Editing a nanobody against a DUF4168 domain-containing protein

A tyrosine projected from a helix at the binding site, its ring sharing the surface with leucines and a glutamate. The target was a DUF4168 domain-containing protein from Flavobacteriia, possibly a single domain of it, and the binder was a 113-residue nanobody. All structures and effects described here came from computation, and none was measured experimentally.

Target sequence: MKTIKSLVVLLGIFAFSQINAQEVTDYDLQNFARAYKEMLQLNNKAQKEMAQIISKEGMDLEVYHAINESKNSDYEPDVPKSEFTKYEEIQPEIEKVQNKLEQEVEKAYSKHDLSKQDYKAIAERVKQDQLLQIKLEKILSQI

Starting nanobody: DVQLQASGGGSVQAGGSLRLSCVASQNIAFMPELGWYRQVPGSQRERVALINNGVESYAGSVEGRFTISRDNAKNSIYLQMNNLKPEDSAVYYCRAFMFRDYWGQGTQVTVSS

Numbering runs sequentially along each chain and follows no antibody scheme. In the starting model, the nanobody's CDR1 lay across target Tyr36 and the helical stretch from Glu137 to Ser141. CDR2 met target Asn44 and Gln47, while CDR3 reached between target Leu11 and the helix carrying Gln133 and Glu137. Every edit below was made in the nanobody.

1. The first mutant was p.Ala29Gly + p.Leu34Val, both in CDR1. Ala29 only grazed target Leu40, and Leu34 had no persistent contact with the target. Predicted affinity was higher, and this mutant became the current lead. Gly29 still grazed Leu40 and Val34 stayed clear, so the contacts did not explain the gain. The loop may have settled more comfortably, but neither edit could be credited alone.

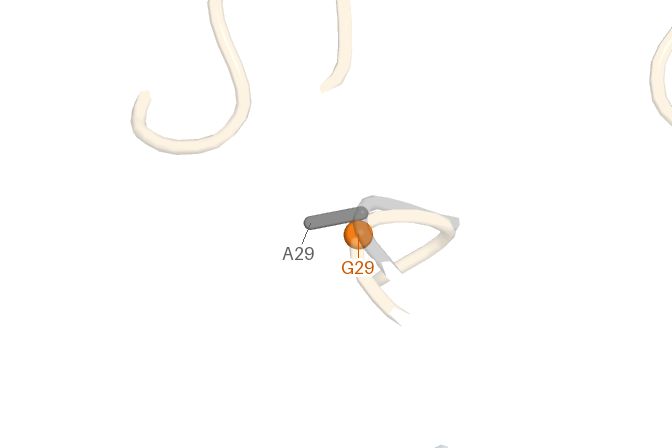
The p.Ala29Gly site, with no target residue near enough to draw; close-ups show the old side chain in gray, the new one in orange and target residues in blue. Only one of the repeated predictions is pictured each time, with dashes for its possible hydrogen bonds; the text counts only contacts that most of the models share.

2. The edit p.Phe30Met replaced a CDR1 ring that rested against target Glu137, Leu140 and Ser141, at a position that also made a backbone hydrogen bond to target Tyr36. The predicted effect was strongly negative. Met30 kept that bond and Leu140, but traded Glu137 and Ser141 for target Lys37 and Leu40. The whole nanobody shifted: its Val55 reached target His65, and its Phe99 left Glu137 while gaining target Phe32 and Tyr36. A flexible chain probably could not hold the orientation set by a flat ring.

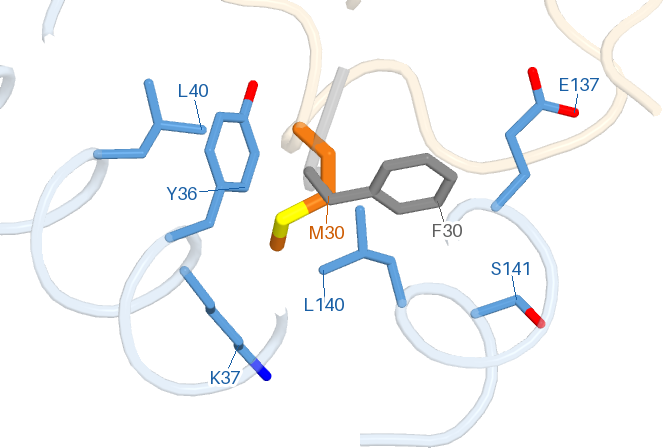
The p.Phe30Met edit among target Tyr36, Lys37, Leu40, Glu137, Leu140 and Ser141.

3. In CDR3, p.Met98Ala shortened a side chain that lay against target Leu11, Tyr36 and Leu140. This was expected to enhance affinity, and the mutant became the current lead, retaining Gly29 and Val34. Ala98 merely brushed Leu11 and Tyr36, and the salt bridge from nanobody Arg100 to target Glu137 disappeared. However, CDR2 gained ground: Asn53 met target Thr3 and hydrogen-bonded to target Asn43, while Val55 reached target Ala51. The methionine may have been a wedge that kept the rest of the nanobody from seating closely.

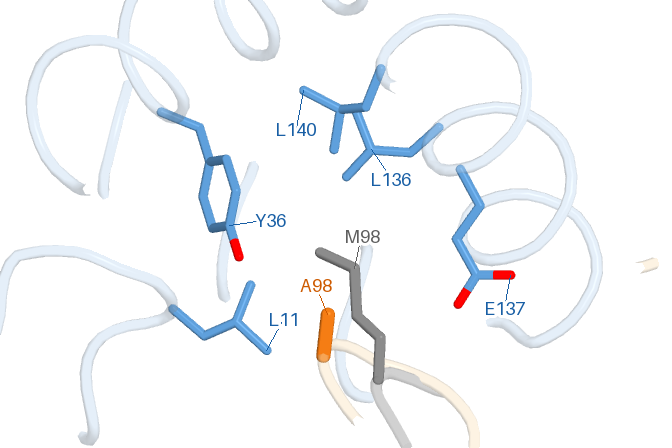
The p.Met98Ala edit beside target Leu11, Tyr36, Leu136, Glu137 and Leu140.

4. Next came p.Phe99Asn. In the current lead, this CDR3 ring was surrounded by target Leu11, Tyr36, Val126, Gln133, Leu136, Glu137 and Leu140. The edit was predicted to be severely damaging, and no reliable bound arrangement emerged. A small amide would probably leave this largely hydrophobic pocket underfilled, while giving up water for few hydrogen-bond partners.

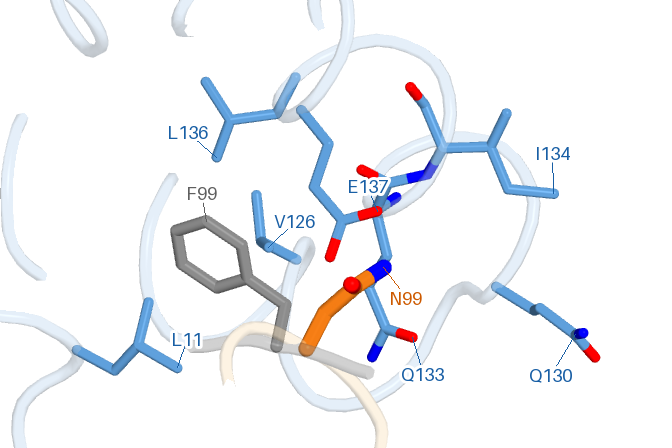
The p.Phe99Asn mutant laid onto the lead's pose, near target Leu11, Val126, Gln133, Leu136 and Glu137.

5. With p.Arg100Lys, the edit fell on a CDR3 residue that ran along target Gln133, Ile134 and Glu137 and shared a backbone hydrogen bond with Glu137. Predicted affinity was far lower, and the nanobody could not be placed with confidence. Lysine preserved the positive charge, so charge alone was apparently insufficient. Arginine's longer reach and flat guanidinium group may have suited this helix face better.

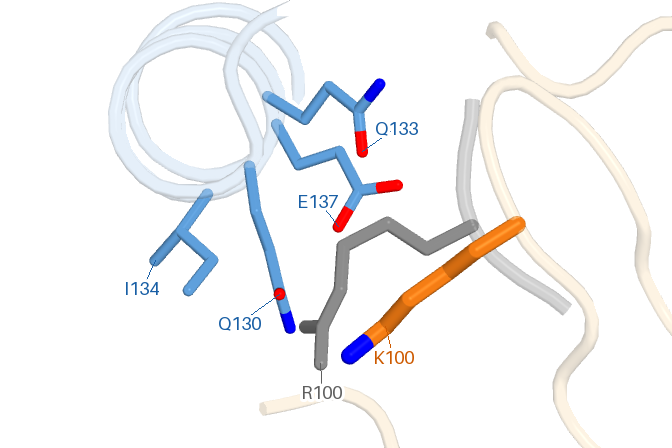
The p.Arg100Lys mutant overlaid on the lead's pose, with target Gln130, Gln133, Ile134 and Glu137.

6. The edit p.Gln26Leu changed a CDR1 residue that leaned on target Ser141. It was expected to reduce affinity. Leu26 hardly reached the serine, and in CDR3, Phe99 lost target Val126 while Arg100 no longer lay against target Glu137. This polar edge probably offered little to a branched hydrocarbon, although the link to the CDR3 changes was unclear.

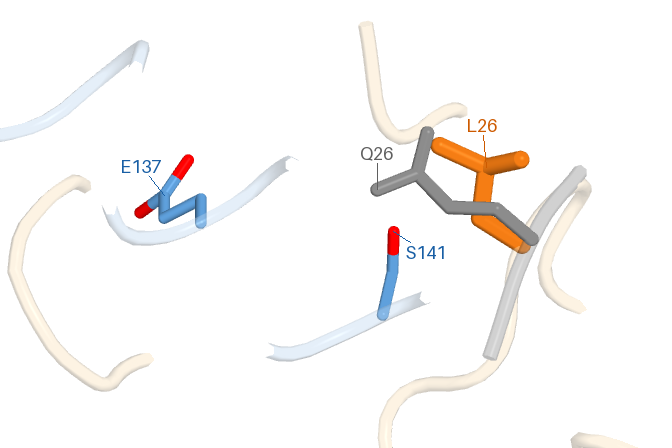
The p.Gln26Leu edit near target Glu137 and Ser141.

7. The mutant p.Phe30Tyr + p.Asn53Leu altered CDR1 and CDR2 together. Phe30 sat against target Glu137, Leu140 and Ser141, and Asn53 touched target Thr3 and hydrogen-bonded to target Asn43. Together the edits were predicted to be highly damaging. Tyr30 kept the phenylalanine's contacts, whereas Leu53 lay against target Asn43 and Gln47 without a hydrogen bond. Nanobody Val55 also lost target Ala51, and Arg100 lost its backbone bond and close fit with Glu137. Placing leucine among polar amides was a plausible cost, but the added hydroxyl could have contributed too.

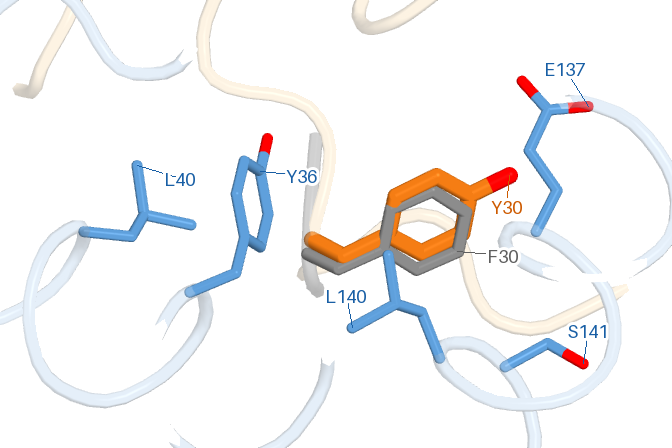
The p.Phe30Tyr edit of this mutant, with target Tyr36, Leu40, Glu137, Leu140 and Ser141.

8. The edit p.Phe99Thr put a short, branched residue in place of the ring enclosed by target Leu11, Val126, Leu136 and their neighbours. It was expected to reduce affinity sharply. The modelled complex was too uncertain to yield contacts. Like asparagine, threonine was probably too small and too polar to fill the pocket.

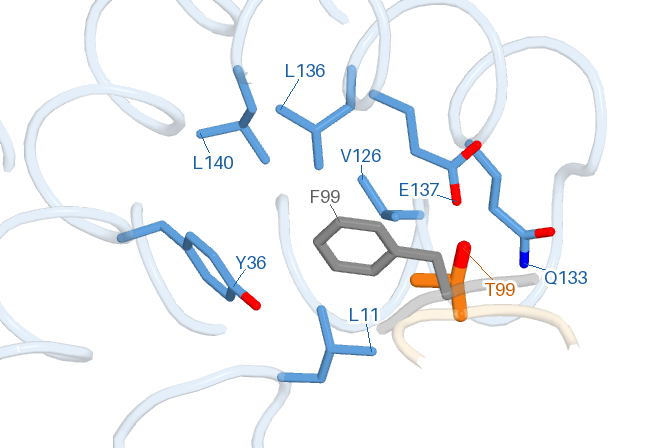
The p.Phe99Thr mutant superposed on the lead's pose, among target Leu11, Tyr36, Val126, Leu136 and Leu140.

9. Back in CDR1, p.Gly29Pro replaced a residue with only a glancing contact to target Leu40. The predicted effect was heavily negative, with no trustworthy placement of the nanobody. So faint a contact could hardly account for that. Proline restricts the backbone and removes its amide hydrogen, which may have distorted the loop immediately before Phe30.

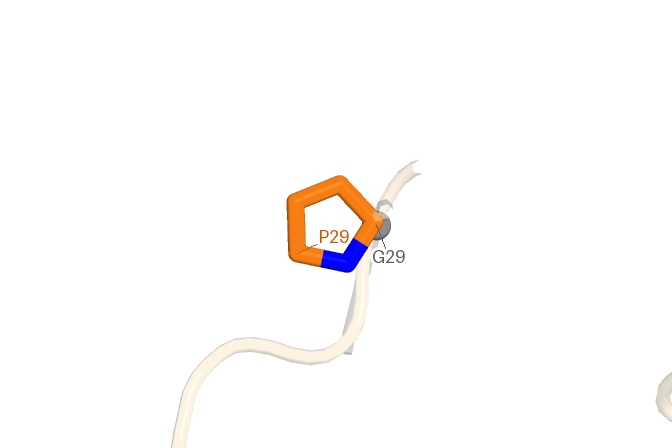
The p.Gly29Pro mutant laid onto the lead's pose, with no target residue close enough to appear.

10. The edit p.Phe99Leu exchanged the ring spanning the pocket from target Leu11 to Leu140 for an aliphatic side chain. Predicted affinity was much lower. Leu99 retained only target Leu11 and Gln133, losing Tyr36, Val126, Leu136, Glu137 and Leu140. Hydrophobicity alone was evidently not enough; the pocket seemed to need the length and flat face of the ring.

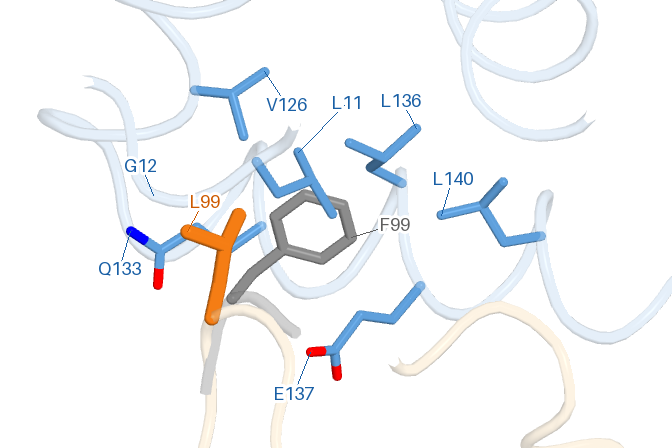
The p.Phe99Leu edit with target Leu11, Val126, Gln133, Leu136, Glu137 and Leu140.

11. In p.Phe30His, imidazole replaced the phenyl ring lying on target Glu137, Leu140 and Ser141. A large reduction in affinity was expected. His30 kept Leu140 and the backbone bond to target Tyr36 but lost the other partners. Nanobody Phe99 also slipped from target Val126, and Arg100 no longer rested against Glu137. The smaller, more polar ring probably covered too little of the helix.

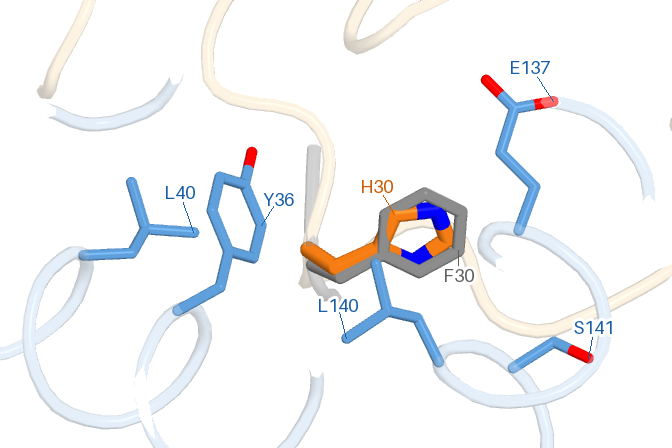
The p.Phe30His edit beside target Tyr36, Leu40, Glu137, Leu140 and Ser141.

12. The pair p.Phe30Ile + p.Asn53Val replaced both the ring on target Leu140 and the amide bonded to target Asn43. The combination was predicted to be very damaging, and no dependable binding geometry was found. Isoleucine lacked the ring's breadth and valine could not make the side-chain hydrogen bond, so either or both could have been responsible.

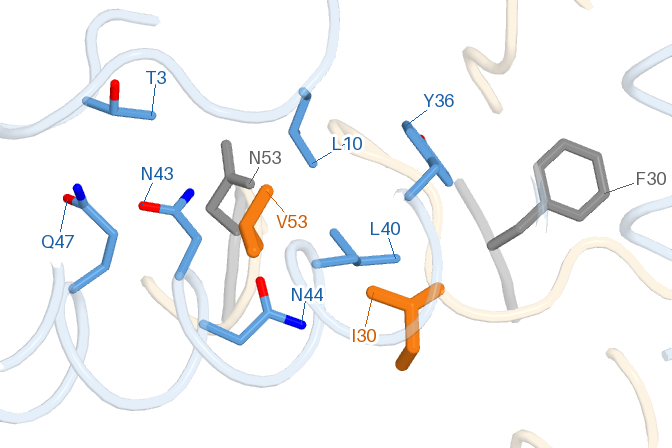
The p.Phe30Ile + p.Asn53Val mutant overlaid on the lead's pose, with target Thr3, Tyr36, Leu40, Asn43 and Gln47.

13. The mutant p.Phe30Tyr + p.Val55Gly changed the ring against target Glu137, Leu140 and Ser141, along with a CDR2 valine touching target Gln47 and Ala51. Its predicted affinity was lower than the current lead's. Tyr30 again preserved the local contacts, but Gly55 made no lasting ones, and nanobody Asn53 lost target Thr3. Removing the valine likely loosened CDR2. Arg100's backbone bond to Glu137 vanished in both Tyr30 mutants, however, so the tyrosine could not be assumed harmless.

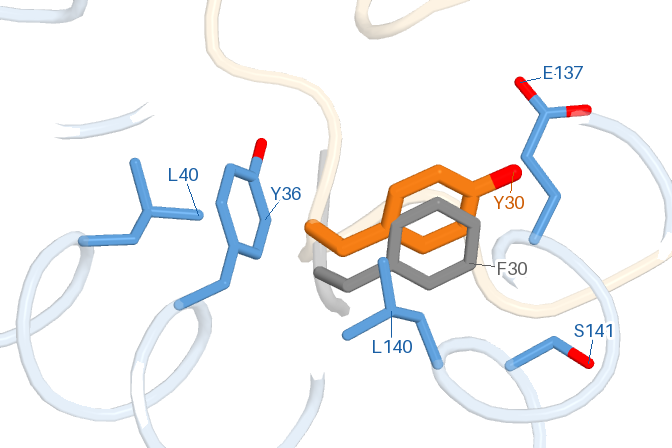
The p.Phe30Tyr edit of this mutant among target Tyr36, Leu40, Glu137, Leu140 and Ser141.

14. The edit p.Phe99Tyr added a hydroxyl to the ring seated among target Leu11, Val126, Leu136 and Leu140. The predicted effect was markedly negative, and the nanobody's position became uncertain. The pocket may have had neither room nor a polar partner for the extra group. Taken with the other replacements here, this suggested a close match to phenylalanine in both shape and polarity.

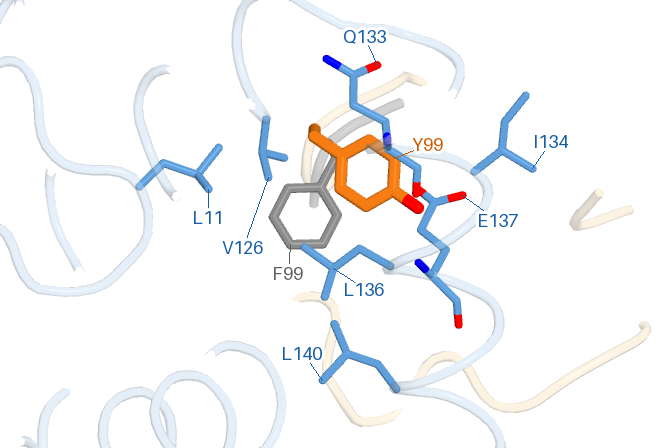
The p.Phe99Tyr mutant laid onto the lead's pose, near target Leu11, Val126, Gln133, Leu136 and Leu140.

15. The adjacent edits p.Gly29Met + p.Phe30Glu replaced the glycine skimming target Leu40 and the ring on target Glu137, Leu140 and Ser141. They were expected to reduce affinity greatly, and no credible complex resulted. Glu30 would have brought a negative charge near Glu137 while removing hydrophobic cover from Leu140, and Met29 might have crowded the loop. Their effects could not be separated.

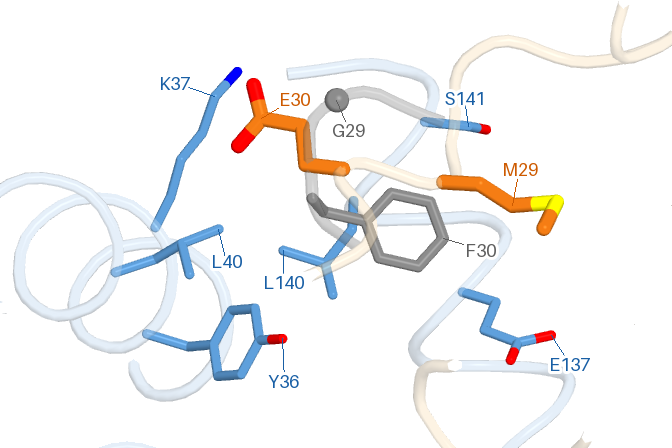
The p.Gly29Met + p.Phe30Glu mutant superposed on the lead's pose, with target Tyr36, Lys37, Leu40, Glu137, Leu140 and Ser141.

The best design overall was mutant 3, carrying p.Ala29Gly + p.Leu34Val + p.Met98Ala. Its predicted affinity was far higher than the starting nanobody's, and its interface was modelled with confidence.

Final nanobody: DVQLQASGGGSVQAGGSLRLSCVASQNIGFMPEVGWYRQVPGSQRERVALINNGVESYAGSVEGRFTISRDNAKNSIYLQMNNLKPEDSAVYYCRAFAFRDYWGQGTQVTVSS

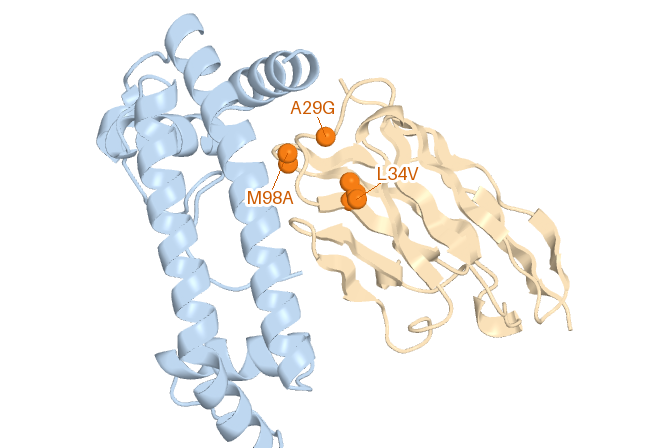
The whole final complex, with the target in pale blue, the nanobody in pale orange and side chains that differ from the start as orange spheres.

The predictions favored a binder built around two phenylalanines: Phe99 in the pocket lined by target Leu11, Tyr36, Val126, Leu136 and Leu140, and Phe30 across target Glu137, Leu140 and Ser141. They preferred arginine to lysine at nanobody position 100, where it joined nanobody Tyr102 in engaging target Glu137, and glutamine to leucine at position 26. They also favored a small residue at position 98, which appeared to let CDR2 settle. Support was weaker for Gly29, Val34, the hydrogen-bonding Asn53 and the nonpolar Val55, since these were only assessed in pairs or, for Gly29, against proline. The modelled results argued against proline at position 29, renewed bulk at 98, and smaller, aliphatic or more polar substitutes for either phenylalanine.